A binder for this site on a Lactococcus nuclear transport factor 2 family protein faced a mixed chemical problem. Tryptophan, tyrosine and methionine side chains offered nonpolar surface to cover, while neighboring polar and acidic groups needed either partners or continued access to water. The starting design was an 80-residue helical minibinder.

Target sequence: MEDAKKIIILYKDLNDWMVSKQTARLGRLFTEEAYLKHMTGYIQPITEWLEQIDSGEIKYFESTEENVKVLEINNHSAKLLGKNQVKAQVWGSMWSGGLQQIYHFVKINDVWRITGSEASSY

Starting binder: QLTEEQRRMLRQARRIMRRVEEAVEEDAEAFEEAVEEFRELLEDIAENFDYGDQEFFMAVMELHHALRAAIRKIERLRQQ

Backbone model:
Amino acid sequence: MEDAKKIIILYKDLNDWMVSKQTARLGRLFTEEAYLKHMTGYIQPITEWLEQIDSGEIKYFESTEENVKVLEINNHSAKLLGKNQVKAQVWGSMWSGGLQQIYHFVKINDVWRITGSEASSY
Amino acid sequence: QLTEEQRRMLRQARRIMRRVEEAVEEDAEAFEEAVEEFRELLEDIAENFDYGDQEFFMAVMELHHALRAAIRKIERLRQQ
Repeated sequence: MEDAKKIIILYKDLNDWMVSKQTARLGRLFTEEAYLKHMTGYIQPITEWLEQIDSGEIKYFESTEENVKVLEINNHSAKLLGKNQVKAQVWGSMWSGGLQQIYHFVKINDVWRITGSEASSY
Repeated sequence: QLTEEQRRMLRQARRIMRRVEEAVEEDAEAFEEAVEEFRELLEDIAENFDYGDQEFFMAVMELHHALRAAIRKIERLRQQ
């Protein structure tokens, strides 16, 4: 399978597993030191994010893909832009809107893993 | 646009968060008291959150993220 297709599938799986709360599967998509940079500027460790999904502090109800684009890709790394319409509940507060994310990937032992992301709204 | 009540609740929450941050390195009992007060206020805030009110949602998100940063800081200090 072409590498560009692999990271697009990974992005789709990521969003599906966020909604279905499959945190073990989510965890395997990331490197151990991966981060999520939120729209607030908070740089969240991946383990904290997964704990919040498990506890229900963050609940993703819907994530509908609007656009996905591979920005850069080579034999070792990739960058993907994803735009999804998201419906979520965060710490008891409902949110619905466009979530734009830039995801960074590395290829380790022929497996793509996410090293981090930066979020913004669109 | 934030309501007066939303603005008042955010000001109160920010005051408590400053106490949390001030206590993090110096007073474990004061830290725990401020965090408990903060959690109680966050519960009150959730009752006033409007679906799709982006400004209020972002402000509440910033407060939750500040609390997480403070908790991680004290965890690092306790491991020293």

All structures and binding effects were evaluated in silico, and none was measured. Each step was compared with the baseline, the best design up to that point.

## Step 1: positions 54 and 72

The edits were Q to D at position 54 and R to K at position 72, both in the binder's third helix. Q54 had hydrogen-bonded to target W95, while R72 had hydrogen-bonded to target Y42, rested on P45 and formed a salt bridge with E48. According to the prediction, the pair made the binder worse at holding the target. No reliable placement emerged. Both replacements were shorter and may have fallen short of their partners.

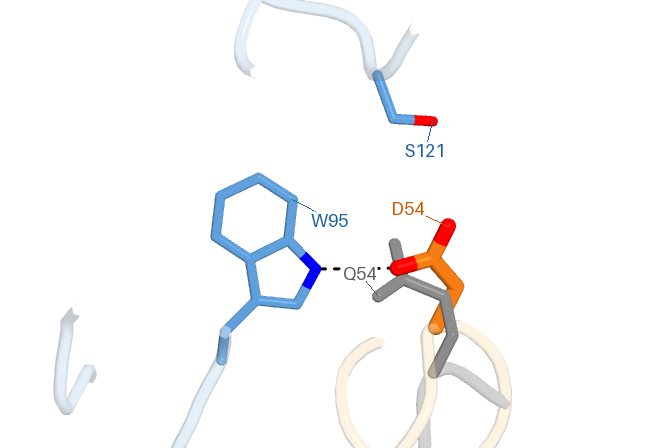
Q to D at position 54 near W95 and S121, with the old side chain gray, the new one orange and target residues blue. In every panel, a dashed line is a polar contact in that particular model; the text goes by what most predictions agree on, which may be fewer bonds.

## Step 2: positions 62 and 69

The third helix received E to W at position 62 and A to V at position 69. E62 had lain against target T40, and A69 had grazed target Y42. The edits rendered the binder less potent in predicted binding, and its position became uncertain. Added bulk at either site may have crowded the target.

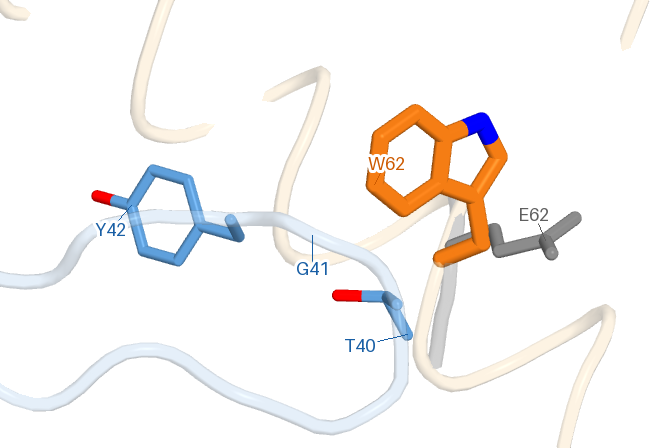
E to W at position 62, overlaid on the earlier design's pose, with target T40, G41 and Y42.

## Step 3: positions 51 and 58

This step combined Y to F at position 51 with M to K at position 58. The loop residue Y51 had touched target K87, M94 and S96, hydrogen-bonding to the last. M58, in the third helix, had covered target M39 and T40. The combination was predicted to hurt binding, and it left no dependable complex. Either the missing hydroxyl or the new charge could have been responsible.

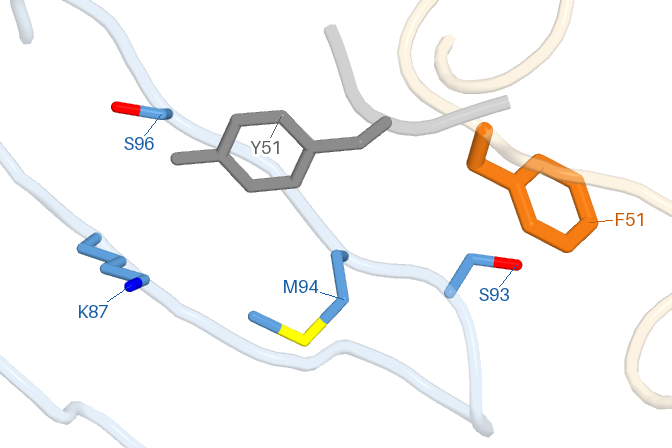
Y to F at position 51, overlaid on the earlier design's pose, with target K87, S93, M94 and S96.

## Step 4: positions 54 and 72

Next came Q to M at position 54 and R to Q at position 72, replacing the binder's partners for target W95 and for target Y42, P45 and E48. The prediction made this binder worse at holding the target, with no settled arrangement. Methionine hydrogen-bonds poorly and glutamine cannot form a salt bridge, so, as in step 1, disturbed polar contacts were a plausible cause.

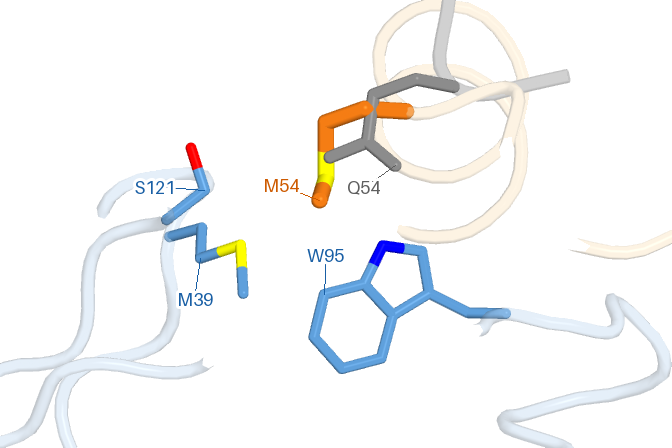
Q to M at position 54, with target M39, W95 and S121.

## Step 5: position 58

The sole edit was M to R at position 58, where methionine had rested on target M39 and T40. It rendered the binder less potent in computed binding, and the binder could not be placed reliably. Together with the lysine in step 3, this suggested that the patch suited an uncharged side chain, since burying a charge means stripping away its water.

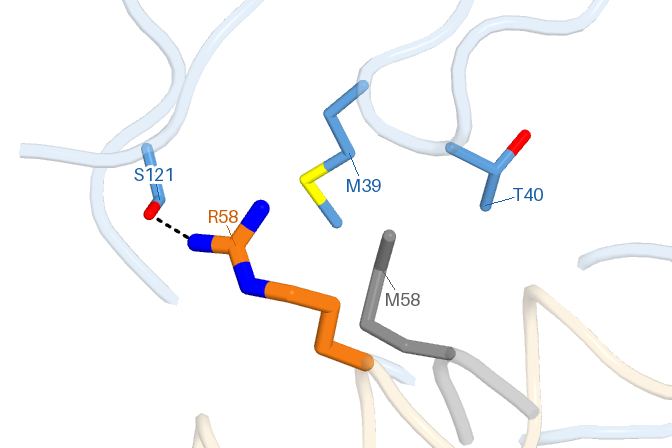
M to R at position 58, with target M39, T40 and S121.

## Step 6: positions 65 and 72

The edits were H to I at position 65 and R to L at position 72. H65, in the third helix, had nestled among target H38, T40, Y42 and W91 and hydrogen-bonded to T40. R72 had reached target Y42, P45 and E48. This pair was expected to hurt binding, and the docking was indeterminate. Neither nonpolar replacement could supply the original hydrogen bonds, which probably mattered.

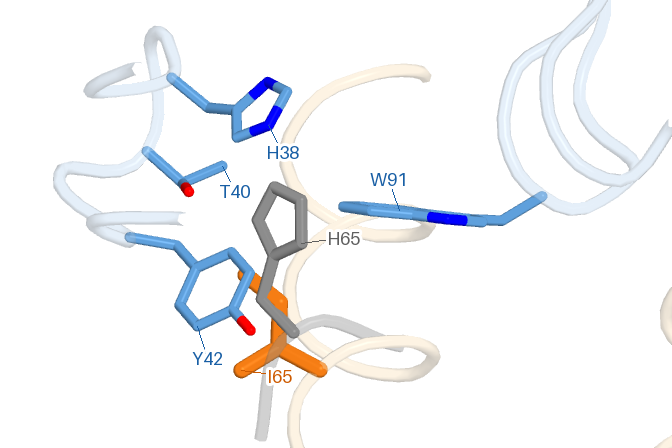
H to I at position 65, with target H38, T40, Y42 and W91.

## Step 7: position 65

Here H to L at position 65 alone replaced the ring lying among target H38, T40, Y42 and W91. According to the prediction, it made the binder worse at holding the target. No trustworthy complex resulted. Hydrophobicity was apparently insufficient where histidine had offered both a flat face and a hydrogen bond to target T40.

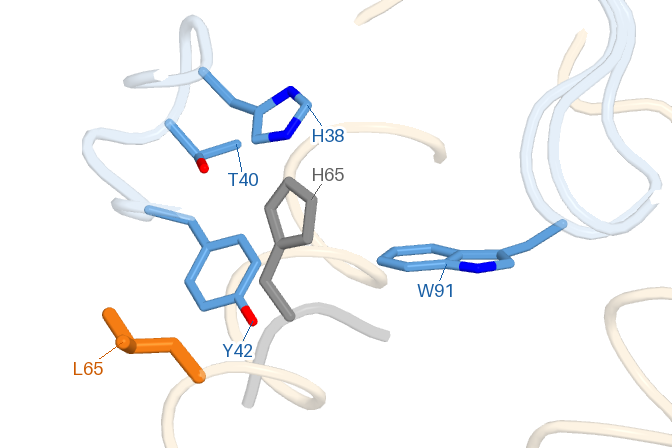
H to L at position 65, with target H38, T40, Y42 and W91.

## Step 8: position 50

The edit was D to P at position 50, in the loop before the binder's third helix. D50 had made no persistent contact with the target. The edit rendered the binder more potent in predicted binding and entered the baseline. P50 formed a backbone-to-backbone hydrogen bond with target M94, while binder Y51 lost its packing against target K87 and S96. Proline restricts backbone rotation and may have held its own carbonyl ready to accept that bond.

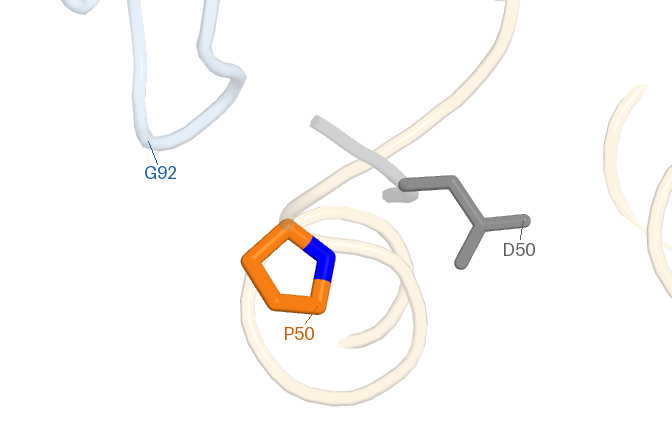
D to P at position 50 near target G92, with the old binder overlaid on the new pose.

## Step 9: positions 50 and 61

This step paired P to V at position 50 with M to F at position 61. P50 had bonded to the backbone of target M94, and M61, in the third helix, had lain against target V90 and W91. The pair was predicted to hurt binding severely, leaving the binder's placement unresolved. Valine may have loosened the loop, or the rigid ring may have fitted poorly where methionine could bend.

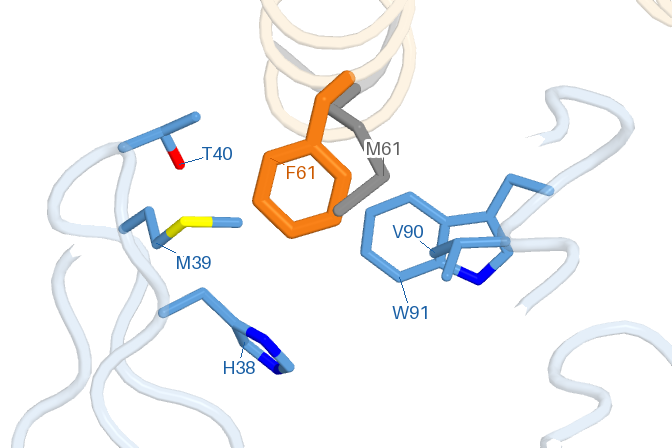
M to F at position 61, with target H38, M39, T40, V90 and W91.

## Step 10: positions 46 and 68

The edits were A to S at position 46 and R to V at position 68. A46, in the second helix, had sat against target G92. R68, in the third, had touched target Y42 and E48 and formed a salt bridge with target E57. The prediction made the binder much worse at holding the target, without a credible docking. Serine may have put a hydroxyl into a tight space, or valine may have been too short and too unfavorable in a helix.

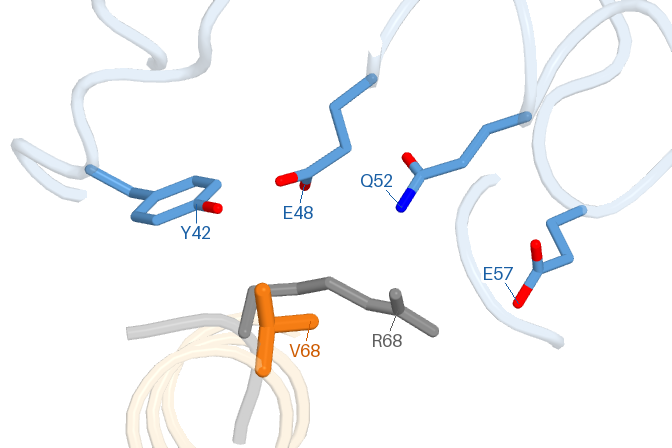
R to V at position 68, with target Y42, E48, Q52 and E57.

## Step 11: positions 62 and 68

The binder received E to G at position 62 and R to L at position 68. E62 had leaned on target T40, and R68 had contacted target Y42, E48 and E57. The edits rendered the binder more potent in computed binding, and both were carried forward. G62 only brushed T40. L68 gave up the salt bridge but kept Y42 and E48 and reached target W91. Leucine, longer than valine, plausibly suited these aromatic rings, although its effect was not separated from the glycine's.

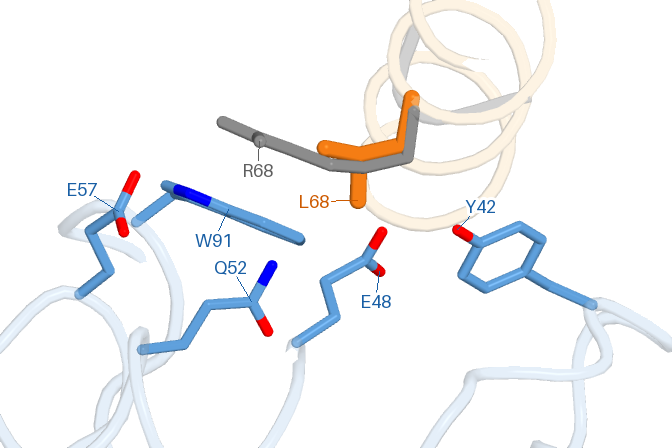
R to L at position 68, with target Y42, E48, Q52, E57 and W91.

## Step 12: positions 65 and 69

Next were H to N at position 65 and A to H at position 69. H65 had contacted target H38, T40, Y42 and W91, while A69 had skimmed Y42. These edits were expected to hurt binding greatly, and no clear binding arrangement remained. Asparagine retained polarity without the ring, and a larger residue at 69 may again have caused crowding.

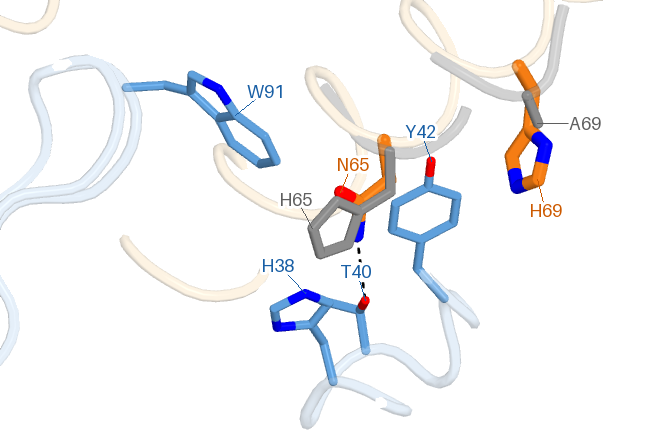
H to N at position 65 and A to H at position 69, with target H38, T40, Y42 and W91.

## Step 13: positions 64 and 68

The edits were H to I at position 64 and L to K at position 68, both in the third helix. H64 had touched target W91, and L68 had touched target Y42, E48 and W91. According to the prediction, they made the binder worse at holding the target.

I64 still met W91. K68 kept Y42 and E48, added target Q52 and restored the salt bridge to target E57, but left W91. Binder L42 gained contact with W91, whereas binder H65 lost it and binder F57 lost target M94. The salt bridge apparently did not make up for the altered packing.

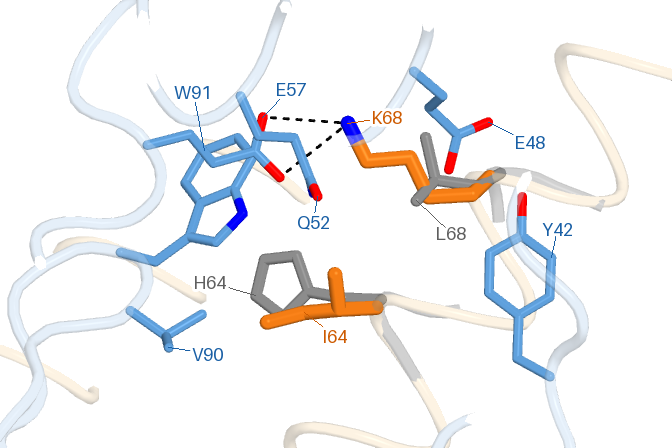
L to K at position 68 and H to I at position 64, with target Y42, E48, Q52, E57, V90 and W91.

## Step 14: positions 57 and 61

This step combined F to Y at position 57 with M to G at position 61. Binder F57, in the third helix, had spanned target V90, S93, M94 and W95, and M61 had covered target V90 and W91. The pair rendered the binder far less potent in predicted binding, with no dependable placement. Glycine probably left a gap, and the added hydroxyl may have disturbed the neighboring patch.

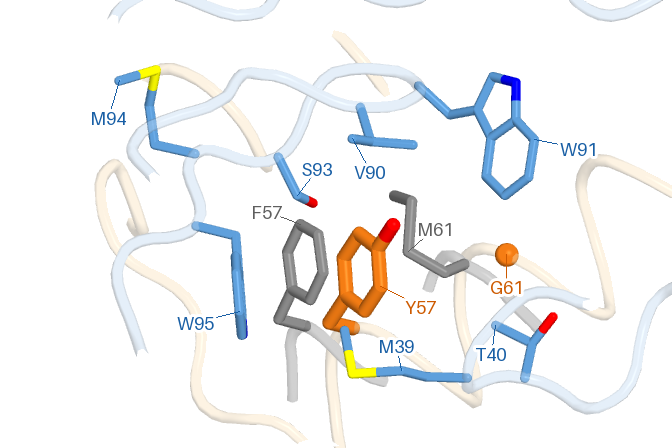
F to Y at position 57 and M to G at position 61, with target residues including V90, W91, S93, M94 and W95.

## Step 15: position 67

The single edit was L to V at position 67, a third-helix residue without lasting target contact. It was predicted to hurt binding badly. V67 also stayed clear of the target, but binder L68 lost target E48, and binder Q54 moved its hydrogen bond from target S121, its partner in this baseline, to W95. These shifts did not readily explain so large a loss. Valine may have weakened the helix or its internal packing.

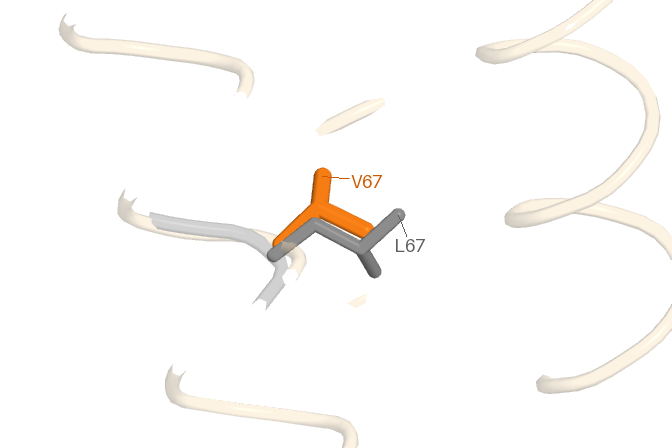
L to V at position 67, with no target residue close enough to draw.

## Step 16: positions 64 and 65

The edits were H to I at position 64 and H to T at position 65. Both histidines had touched target W91, and H65 had also met target H38, T40 and Y42. The prediction made this binder far worse at holding the target. It docked differently, with I64 against target V90 and W95, and T65 against target H38, Y42 and Q44. The hydrogen bond to T40 was gone, suggesting that the histidines had helped to register the helix.

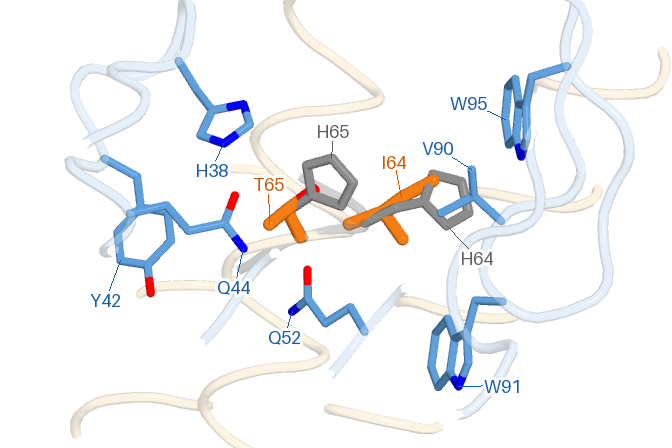
H to T at position 65 and H to I at position 64, with the old binder overlaid on the new pose and target residues including H38, Y42, Q44, V90 and W95.

## Step 17: positions 49 and 57

This step made F to Y at position 49 and F to Y at position 57. The loop residue F49 had just reached target S93, while F57 had covered target V90, S93, M94 and W95. The edits rendered the binder much less potent in computed binding.

Y49 had no consistent target contact, and Y57 lost V90. Binder Q54, H65 and L68 also lost their contacts with target S121, W91 and E48, respectively. A hydroxyl at 57 may have shifted the helix, consistent with step 14, though that edit was never tested alone.

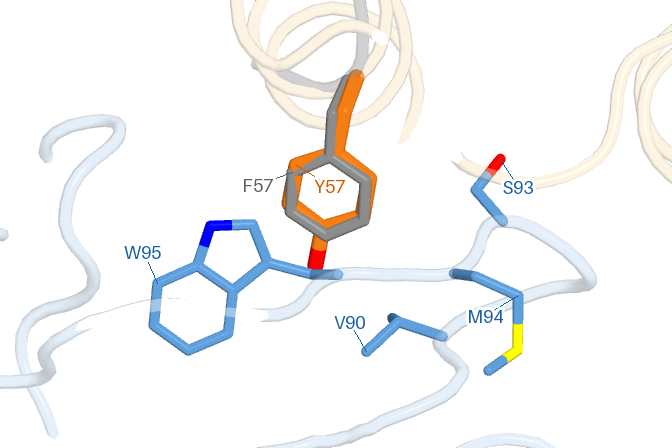
F to Y at position 57, with target V90, S93, M94 and W95.

## Step 18: positions 50 and 51

The loop received P to R at position 50 and Y to F at position 51. Both original residues had engaged target M94, P50 through its backbone and Y51 by packing. The pair was expected to hurt binding heavily, and the complex was poorly defined. As in step 9, losing proline may have relaxed the loop, although the tyrosine edit could have contributed.

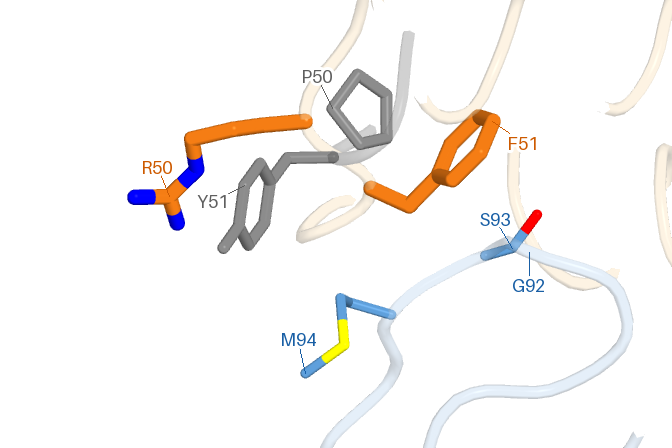
Y to F at position 51 and P to R at position 50, with target G92, S93 and M94.

## Step 19: positions 38 and 60

The edits were F to Q at position 38, in the second helix, and V to L at position 60, in the third. Binder F38 had made no regular target contact, and V60 had grazed target S93. According to the prediction, the pair made the binder better at holding the target, and both edits were kept.

Q38 remained away from the target, L60 still only grazed S93, and binder Q54 switched from target S121 to W95. That switch had also accompanied the loss in step 15, so the contacts did not explain the gain. Leucine's greater helix preference was one possibility.

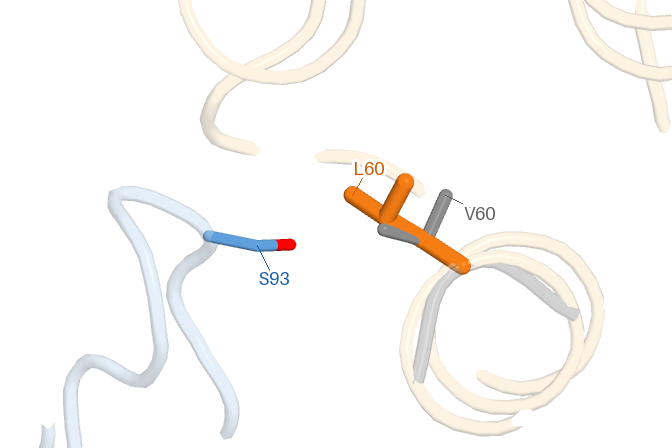
V to L at position 60, with target S93.

## The resulting design

The best design came from step 19 and carried Q38, P50, L60, G62 and L68. It was predicted to bind far better than the starting design, with a confidently modelled interface.

Final binder: QLTEEQRRMLRQARRIMRRVEEAVEEDAEAFEEAVEEQRELLEDIAENFPYGDQEFFMALMGLHHALLAAIRKIERLRQQ

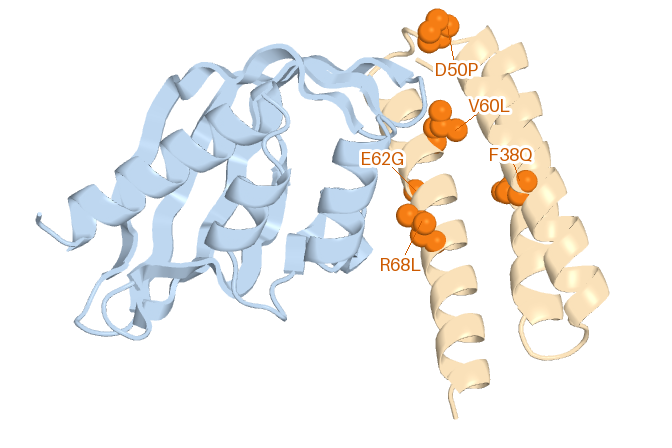
The whole final complex, with the target pale blue, the binder pale orange and side chains differing from the start as orange spheres.

## What this target wants from a binder

The predictions favored a helix presenting mostly nonpolar side chains: phenylalanine at 57 against target V90 and S93 to W95, methionine at 58 against target M39 and T40, methionine at 61 against target V90 and W91, and leucine at 68 against target Y42 and W91. Histidines at 64 and 65 also met W91, with H65 hydrogen-bonding to target T40.

Polar contacts flanked this patch, with binder Q54 reaching target W95 and binder R72 reaching target Y42 and E48. In the loop, the predictions favored proline at 50, bonded to the backbone of target M94, with Y51 alongside. Small residues at 46, 62 and 69 appeared to suit the close approach to the target.

The clearest things to avoid, from single edits, were arginine at 58, leucine at 65 and valine at 67, the last despite lying outside the interface. Paired edits argued more tentatively against other replacements for H65, tyrosine at 57, bulk at 62 or 69, and giving up P50, Q54, M61 or R72.